# Substitutions in a nanobody against a Brevibacillus response regulator domain

The target is a response regulatory domain-containing protein from Brevibacillus, and the binder is a nanobody (VHH).

Target sequence: MATIMLAEDEAVLRMLIGDTLEDEGHELDIACDGEEALQKIGQNEYDLIILDYMMPKLTGFEVLQQLKQMDDKKAVKVLILSAKSQHAEQEKMREAGADDFMPKPFSPMDLVRKVEEMLA

Starting nanobody: EVQLVESGGGLVQPGRSLTLSCAASGFTVSSYIMGWYRQAPGKQRELVAAILIVGTSYADSVKGRFTISRDNAKNSIYLQMNSLRPEDTALYYCAALEAFDAPPYWGQGTQVTVSS

The two are predicted to dock like this:
């Protein structure tokens, strides 16, 4: 069991991901855009933050950059949800502090396995 | 080749029940993320219920009243709708997704109208 923040602006995907992870026993906190994500990151403690790359107000990259400037959040694991892309974008995000990536589209089982792996 | 055919819609009074059916062909329902969406006039299509790996997902507005189920032998899914309200009035669509954030396959929809 872990405390996970999910930042995803698409309502259906947000609901399905959240319910999938809650069914696995994790505690979920939800943000619907990048601005809400940063607010909650500043106010709460998370074991894993799952960020959609493309969000309104602040992108996942912008949220990641600000998260990594927070001294008290250095241990937090970050998973980026991204469109399938070339290595250059993933390398840029990894240099910014992302711990792993999940290309869209992805199966519920792949998500559960990735989250378990990252929390281990 | 993928086809989804909904049935069971109709006009009902508030407080009554309906069961929607969706027959699938061209794929096996147990291999896909299956769900029901609805669209009221002038509104965006919204997810109502879905079958996940270990459970189900429901929109807050229908929790406790609607139940999604799957019958693998008939390659079908169902939506049991109890305690219907006027705001449940919508065109209801069956949907099939190969994965999260994959484009859905859609049925043609079945109309549900809840009215005195």
């Amino acid at each position: 069991m872990a405390t996970i923040m999910l930042a995803e602006d698409e309502a259906v995907l947000r609901m399905l991901i959240g319910d999938t992870l809650e069914d696995e026993g994790h505690e979920l906190d939800i943000a619907c855009d990048g601005e809400e994500a940063l607010q909650k990151i500043g106010q709460n403690e998370y074991d894993l933050i799952i960020l959609d790359y493309m969000m309104p107000k602040l992108t996942g990259f912008e949220v990641l950059q600000q998260l990594k400037q927070m001294d008290d959040k250095k241990a937090v694991k970050v998973l980026i949800l991204s469109a399938k892309s070339q290595h250059a974008e993933q390398e840029k995000m990894r240099e910014a502090g992302a711990d792993d990536f999940m290309p869209k589209p992805f199966s519920p089982m792949d998500l559960v396995r990735k989250v378990e792996e990252m929390l281990a | 080749e993928v086809q989804l055919v909904e049935s069971g819609g109709g006009l009902v009074q508030p407080g009554r029940s309906l069961t929607l059916s969706c027959a699938a062909s061209g794929f096996t329902v147990s291999s896909y993320i299956m769900g029901w969406y609805r669209q009221a006039p002038g509104k965006q299509r919204e997810l109502v219920a879905a079958i996940l790996i270990v459970g189900t997902s429901y929109a807050d507005s229908v929790k406790g009243r609607f139940t999604i189920s799957r019958d693998n032998a008939k390659n079908s899914i169902y939506l049991q709708m109890n305690s219907l309200r006027p705001e449940d009035t919508a065109l209801y669509y069956c949907a099939a997704l190969e994965a999260f954030d994959a484009p859905p396959y859609w049925g043609q929809g079945t109309q549900v109208t809840v009215s005195s």

The target's site combines hydrophobic helix residues, including Leu13, Met15, Leu16, Ile17 and Pro108, with acidic Asp19, Asp23 and Glu24 and a loop spanning Lys104 to Ser107. Numbering is sequential along each chain and follows no antibody scheme.

All structures and binding effects here are computed, not measured. Each trial makes one substitution in the parent, the best nanobody so far.

## 1. What follows from changing leucine 97 to tryptophan?

Result: The substitution is predicted to be very damaging. Leu97 in CDR3 has no steady target contact, yet with tryptophan the binder cannot be placed reliably. The bulky ring may disturb the loop's shape.

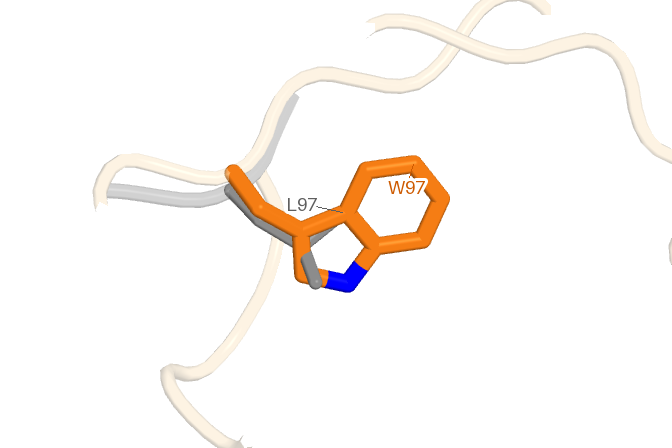
Leucine 97 (gray) to tryptophan (orange), with no target residue (blue in these close-ups) near enough to draw. In every panel, a dashed line is a polar contact in that particular model; the text goes by what most predictions agree on, which may be fewer bonds.

## 2. How does phenylalanine 100 to leucine fare?

Result: It is expected to reduce affinity. This CDR3 residue keeps its backbone hydrogen bond with target Phe106 and still meets Leu16 and Pro108, but loses target Leu13, Ile17 and Thr20. Binder Leu52 also leaves target Asp19. Leucine may fit this hydrophobic patch less well.

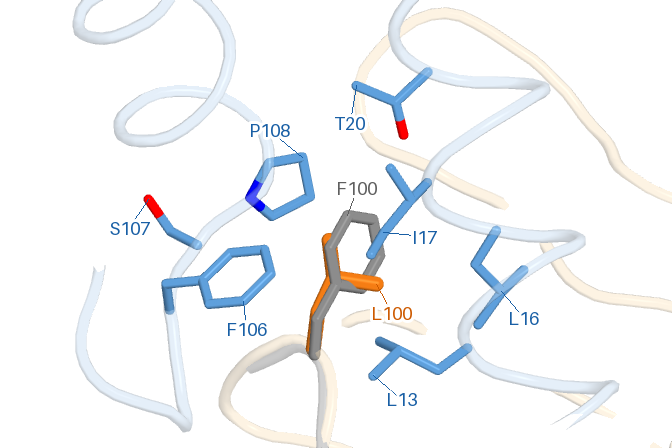
Phenylalanine 100 to leucine, with target Leu13, Leu16, Ile17, Thr20 and Phe106.

## 3. What does tyrosine 58 to lysine do?

Result: Lysine is predicted to be damaging. Tyr58 in CDR2 only grazes target Met15 and Asp19, and the variant's binding geometry is uncertain. Such light contacts do not explain the loss.

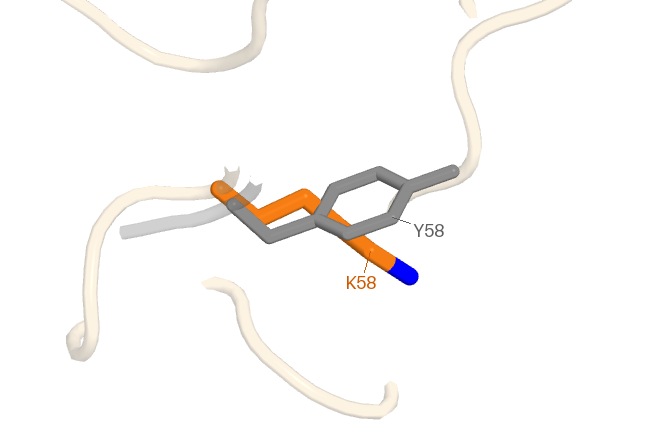
Tyrosine 58 to lysine, with no target residue close enough to show.

## 4. What about isoleucine 33 to valine?

Result: The change is predicted to be tolerated, without gain, so the parent stays. Both side chains rest against target Pro108 from CDR1, suggesting that isoleucine's extra carbon adds little.

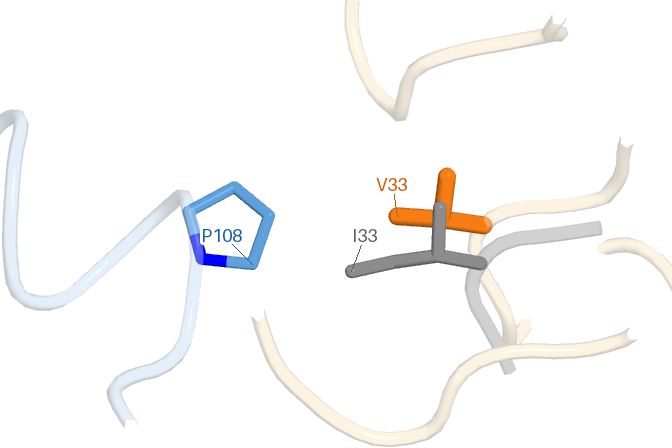
Isoleucine 33 to valine, beside target Pro108.

## 5. What is the effect of alanine 50 to threonine?

Result: Affinity is expected to be sharply reduced. Ala50 in CDR2 just brushes target Leu16, and threonine yields no dependable model of the complex. There may be too little room for a branched, polar group.

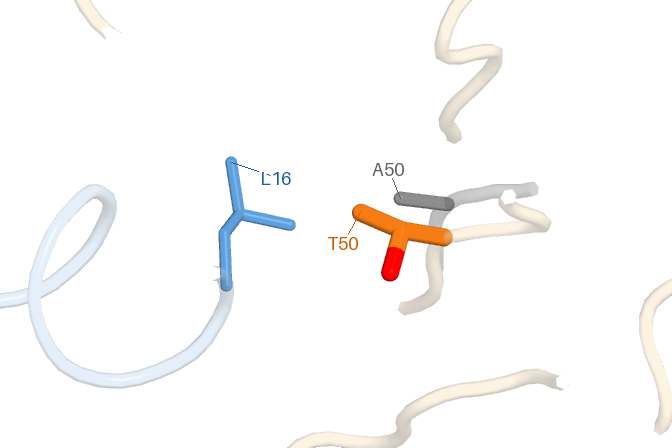
Alanine 50 to threonine, near target Leu16.

## 6. How does serine 57 to glutamine compare?

Result: It is predicted to be highly damaging. Ser57 in CDR2 sits against target Asp19 and hydrogen-bonds to it, whereas glutamine leaves the binding arrangement in doubt. The short hydroxyl side chain probably suits this spacing better than a long amide.

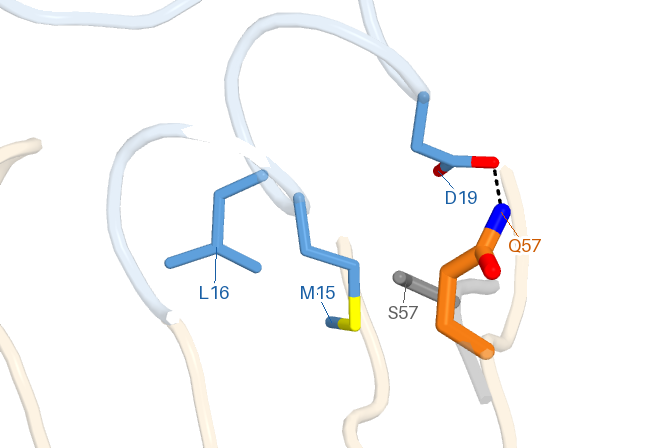
Serine 57 to glutamine, with target Met15, Leu16 and Asp19.

## 7. What does valine 54 to arginine do?

Result: Arginine is expected to enhance affinity greatly, and this design becomes the parent. Val54 in CDR2 touches only target Asp23. Arg54 keeps that contact and forms a salt bridge with target Glu24, while the backbone of binder Gly55 gains a hydrogen bond to Asp23. A long, positive side chain plausibly complements this acidic stretch of helix.

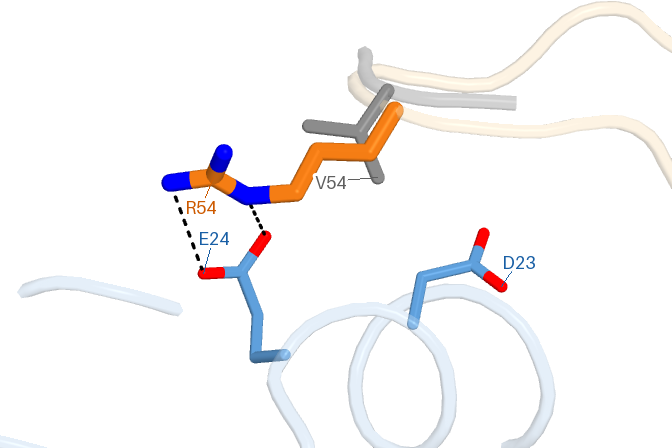
Valine 54 to arginine, with target Asp23 and Glu24.

## 8. What follows from aspartate 101 to leucine?

Result: The substitution is predicted to be very damaging. Both residues lie against target Leu13 and Lys104 from CDR3, so the contacts offer no explanation. Placing a hydrophobic group where an acid sat beside lysine may contribute.

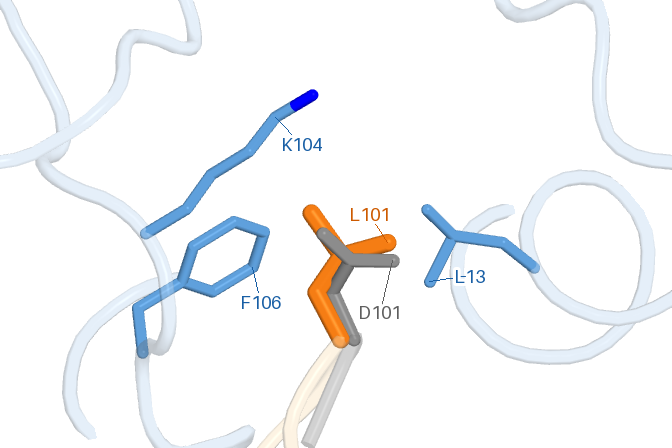
Aspartate 101 to leucine, with target Leu13, Lys104 and Phe106.

## 9. How does alanine 102 to valine fare?

Result: A large reduction in affinity is expected. Valine keeps the contact with target Pro105, but binder Ala99 loses Pro105 and binder Asp101 loses target Leu13. The added bulk seems to displace its CDR3 neighbours.

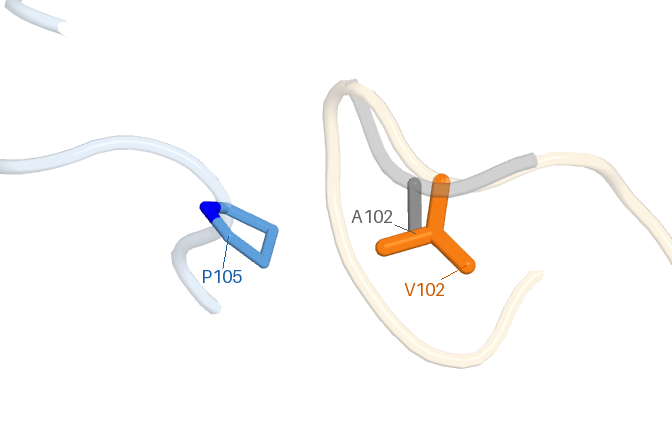
Alanine 102 to valine, beside target Pro105.

## 10. What about glycine 55 to tyrosine?

Result: Tyrosine is predicted to be severely damaging. It lies against target Thr20 and Asp23, but the backbone hydrogen bond to Asp23 disappears. Binder Leu47, Leu52 and Ile53 also lose target Leu16, Asp19 and Pro108, respectively, suggesting that fitting a ring into CDR2 here shifts the wider interface.

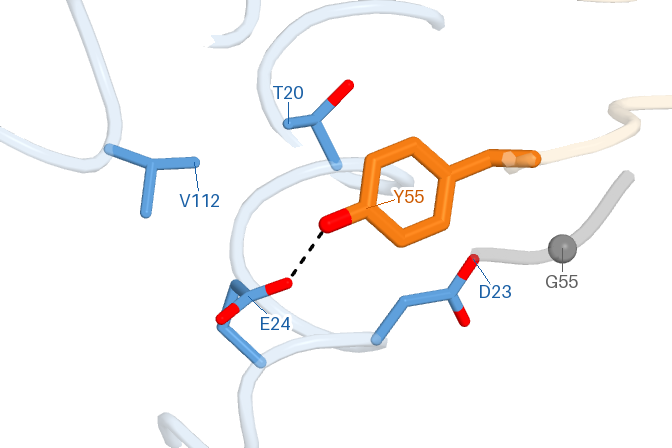
Glycine 55 to tyrosine, with target Thr20, Asp23, Glu24 and Val112.

## 11. What is the effect of aspartate 101 to glutamine?

Result: It is expected to reduce affinity substantially. Glutamine retains target Leu13 and Lys104 and even adds a hydrogen bond to the lysine. Like leucine, it is larger than aspartate and uncharged, which may outweigh the new bond.

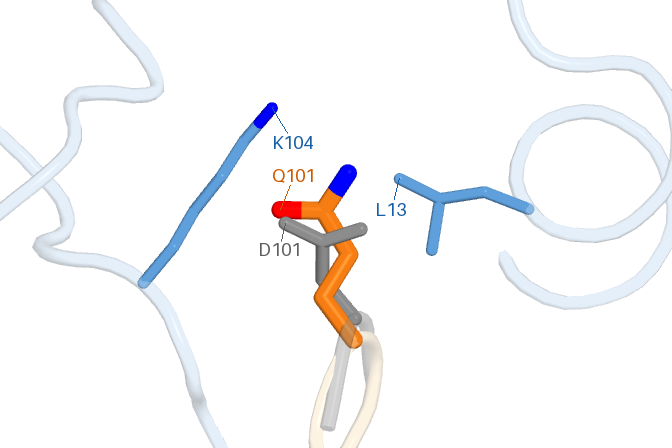
Aspartate 101 to glutamine, with target Leu13 and Lys104.

## 12. How does serine 57 to tyrosine compare?

Result: This change is predicted to be very damaging. Tyrosine touches target Met15 but gives up the hydrogen bond to target Asp19. Binder Leu47 loses target Leu16, although binder Asp101 gains a salt bridge with target Lys104. As with glutamine, a larger residue seems unable to replace serine's close fit.

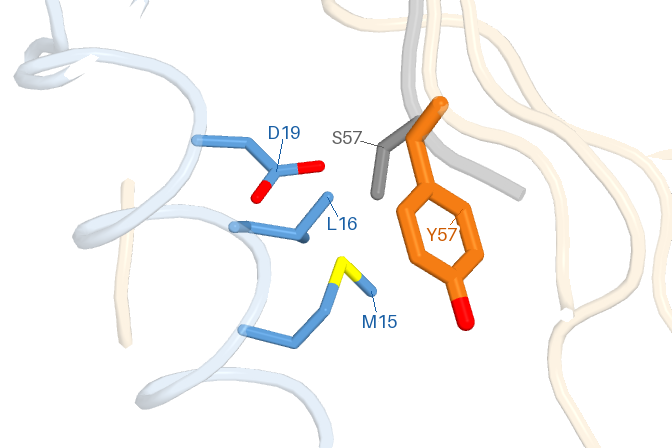
Serine 57 to tyrosine, with target Met15, Leu16 and Asp19.

## 13. What does alanine 99 to tyrosine do?

Result: Tyrosine is predicted to be tolerated, and the parent is kept. This CDR3 residue adds target Ser107 to its contacts with Pro105 and Phe106, and binder Asp101 forms a salt bridge with target Lys104. There appears to be room for a ring, but the extra contacts bring no clear benefit.

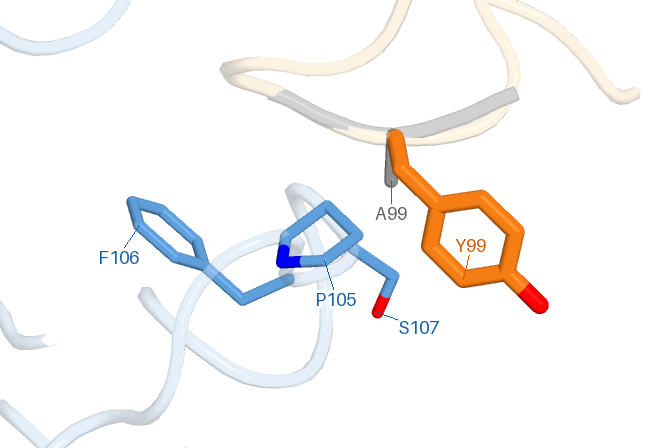
Alanine 99 to tyrosine, with target Pro105, Phe106 and Ser107.

## 14. What about alanine 99 to serine?

Result: Serine is expected to reduce affinity. Contacts with target Pro105 and Phe106 persist. These nonpolar partners may prefer alanine's methyl or tyrosine's ring to a small polar group.

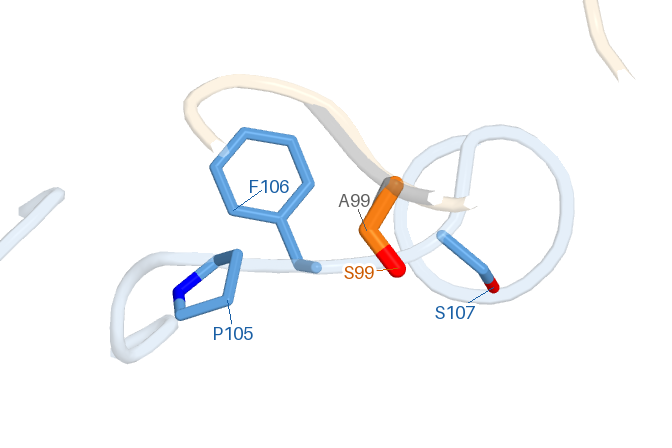
Alanine 99 to serine, with target Pro105, Phe106 and Ser107.

## 15. What follows from arginine 54 to glycine?

Result: It is predicted to be highly damaging. The salt bridge with target Glu24 vanishes and only a faint contact with target Asp23 remains, supporting the inference that the arginine side chain drives the earlier gain.

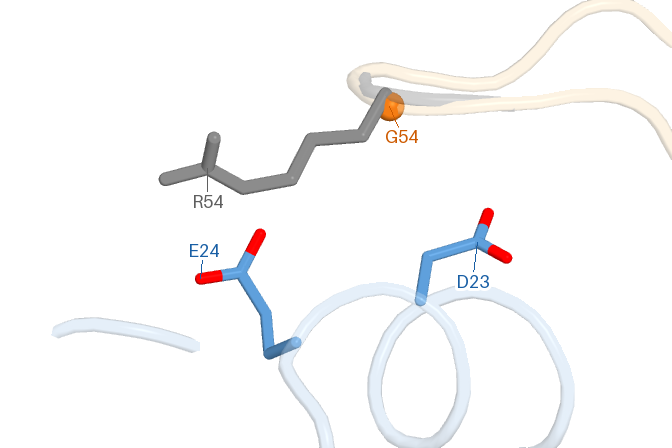
Arginine 54 to glycine, with target Asp23 and Glu24.

## 16. How does phenylalanine 100 to isoleucine fare?

Result: Isoleucine is predicted to be advantageous and is carried into the new parent. It loses target Leu13 and Thr20 but keeps Leu16, Ile17, Phe106 and Pro108, along with the backbone hydrogen bond. Leucine fails to retain Ile17, so shape may matter more than size. The gain comes despite binder Asp101 now lying near the like charge of target Glu10.

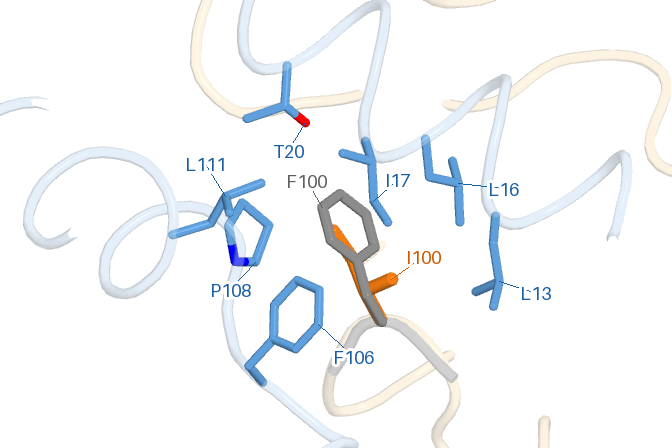
Phenylalanine 100 to isoleucine, with target Leu16, Ile17, Phe106 and Pro108.

## 17. What is the effect of alanine 102 to leucine?

Result: Affinity is expected to be greatly reduced. The contact with target Pro105 survives, leaving the cause unclear, though the valine result also suggests limited space.

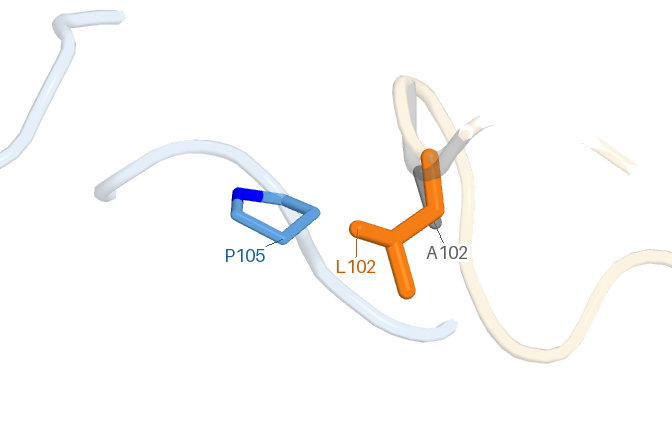
Alanine 102 to leucine, beside target Pro105.

## 18. What does aspartate 101 to glycine do?

Result: Glycine is predicted to be tolerated, and the parent stands. Aspartate contacts target Leu13, Lys104 and Pro105, whereas glycine merely skims Leu13 and Pro105. Relief of repulsion from target Glu10 may offset the lost packing. Unlike leucine and glutamine, tried in an earlier parent, glycine removes the charge without adding bulk.

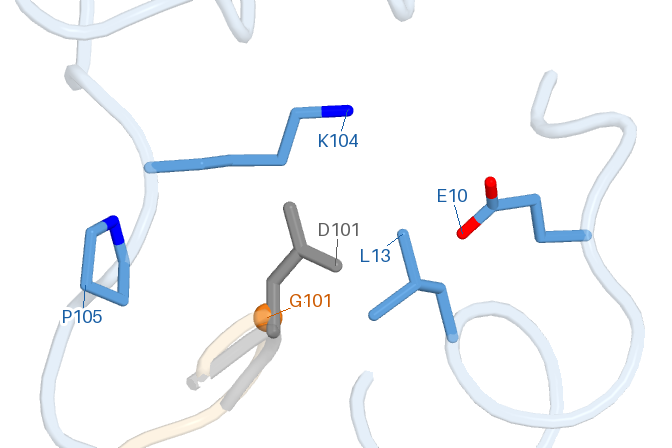
Aspartate 101 to glycine, with target Glu10, Leu13, Lys104 and Pro105.

## What does this target want from a binder?

The best design combines valine 54 to arginine with phenylalanine 100 to isoleucine. It is predicted to bind far better than the starting nanobody, with a confidently modelled interface.

Final nanobody: EVQLVESGGGLVQPGRSLTLSCAASGFTVSSYIMGWYRQAPGKQRELVAAILIRGTSYADSVKGRFTISRDNAKNSIYLQMNSLRPEDTALYYCAALEAIDAPPYWGQGTQVTVSS

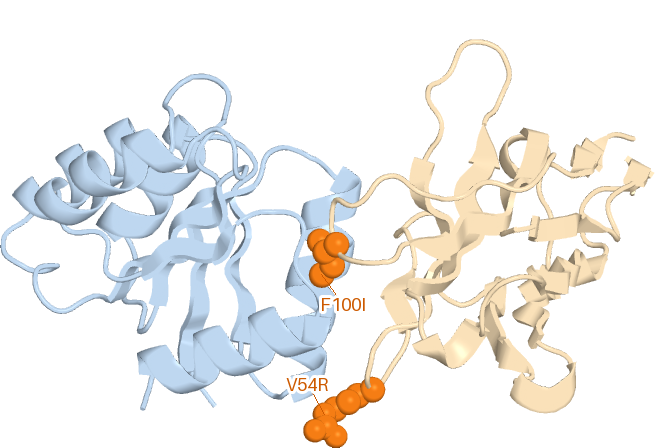
The final complex, with the target pale blue, the binder pale orange, and binder Arg54 and Ile100 as orange spheres.

Along the target's acidic helix, the predictions favor a long, positive side chain at binder position 54, reaching Glu24, and a small hydrogen-bonding serine at 57, facing Asp19. At binder position 100 they favor isoleucine over phenylalanine, and both over leucine, against target Leu16, Ile17, Phe106 and Pro108. Binder Ile33, Ile53 and framework Leu47 supply further hydrophobic contact.

Beside the target's loop, they favor alanine or tyrosine over serine at binder position 99, aspartate or glycine at 101, and alanine at 102. They disfavor the larger residues tried at binder positions 50, 55, 57, 101 and 102, even where new contacts appear. They also favor keeping binder Tyr58 and Leu97 over lysine and tryptophan, respectively, although neither makes much direct contact.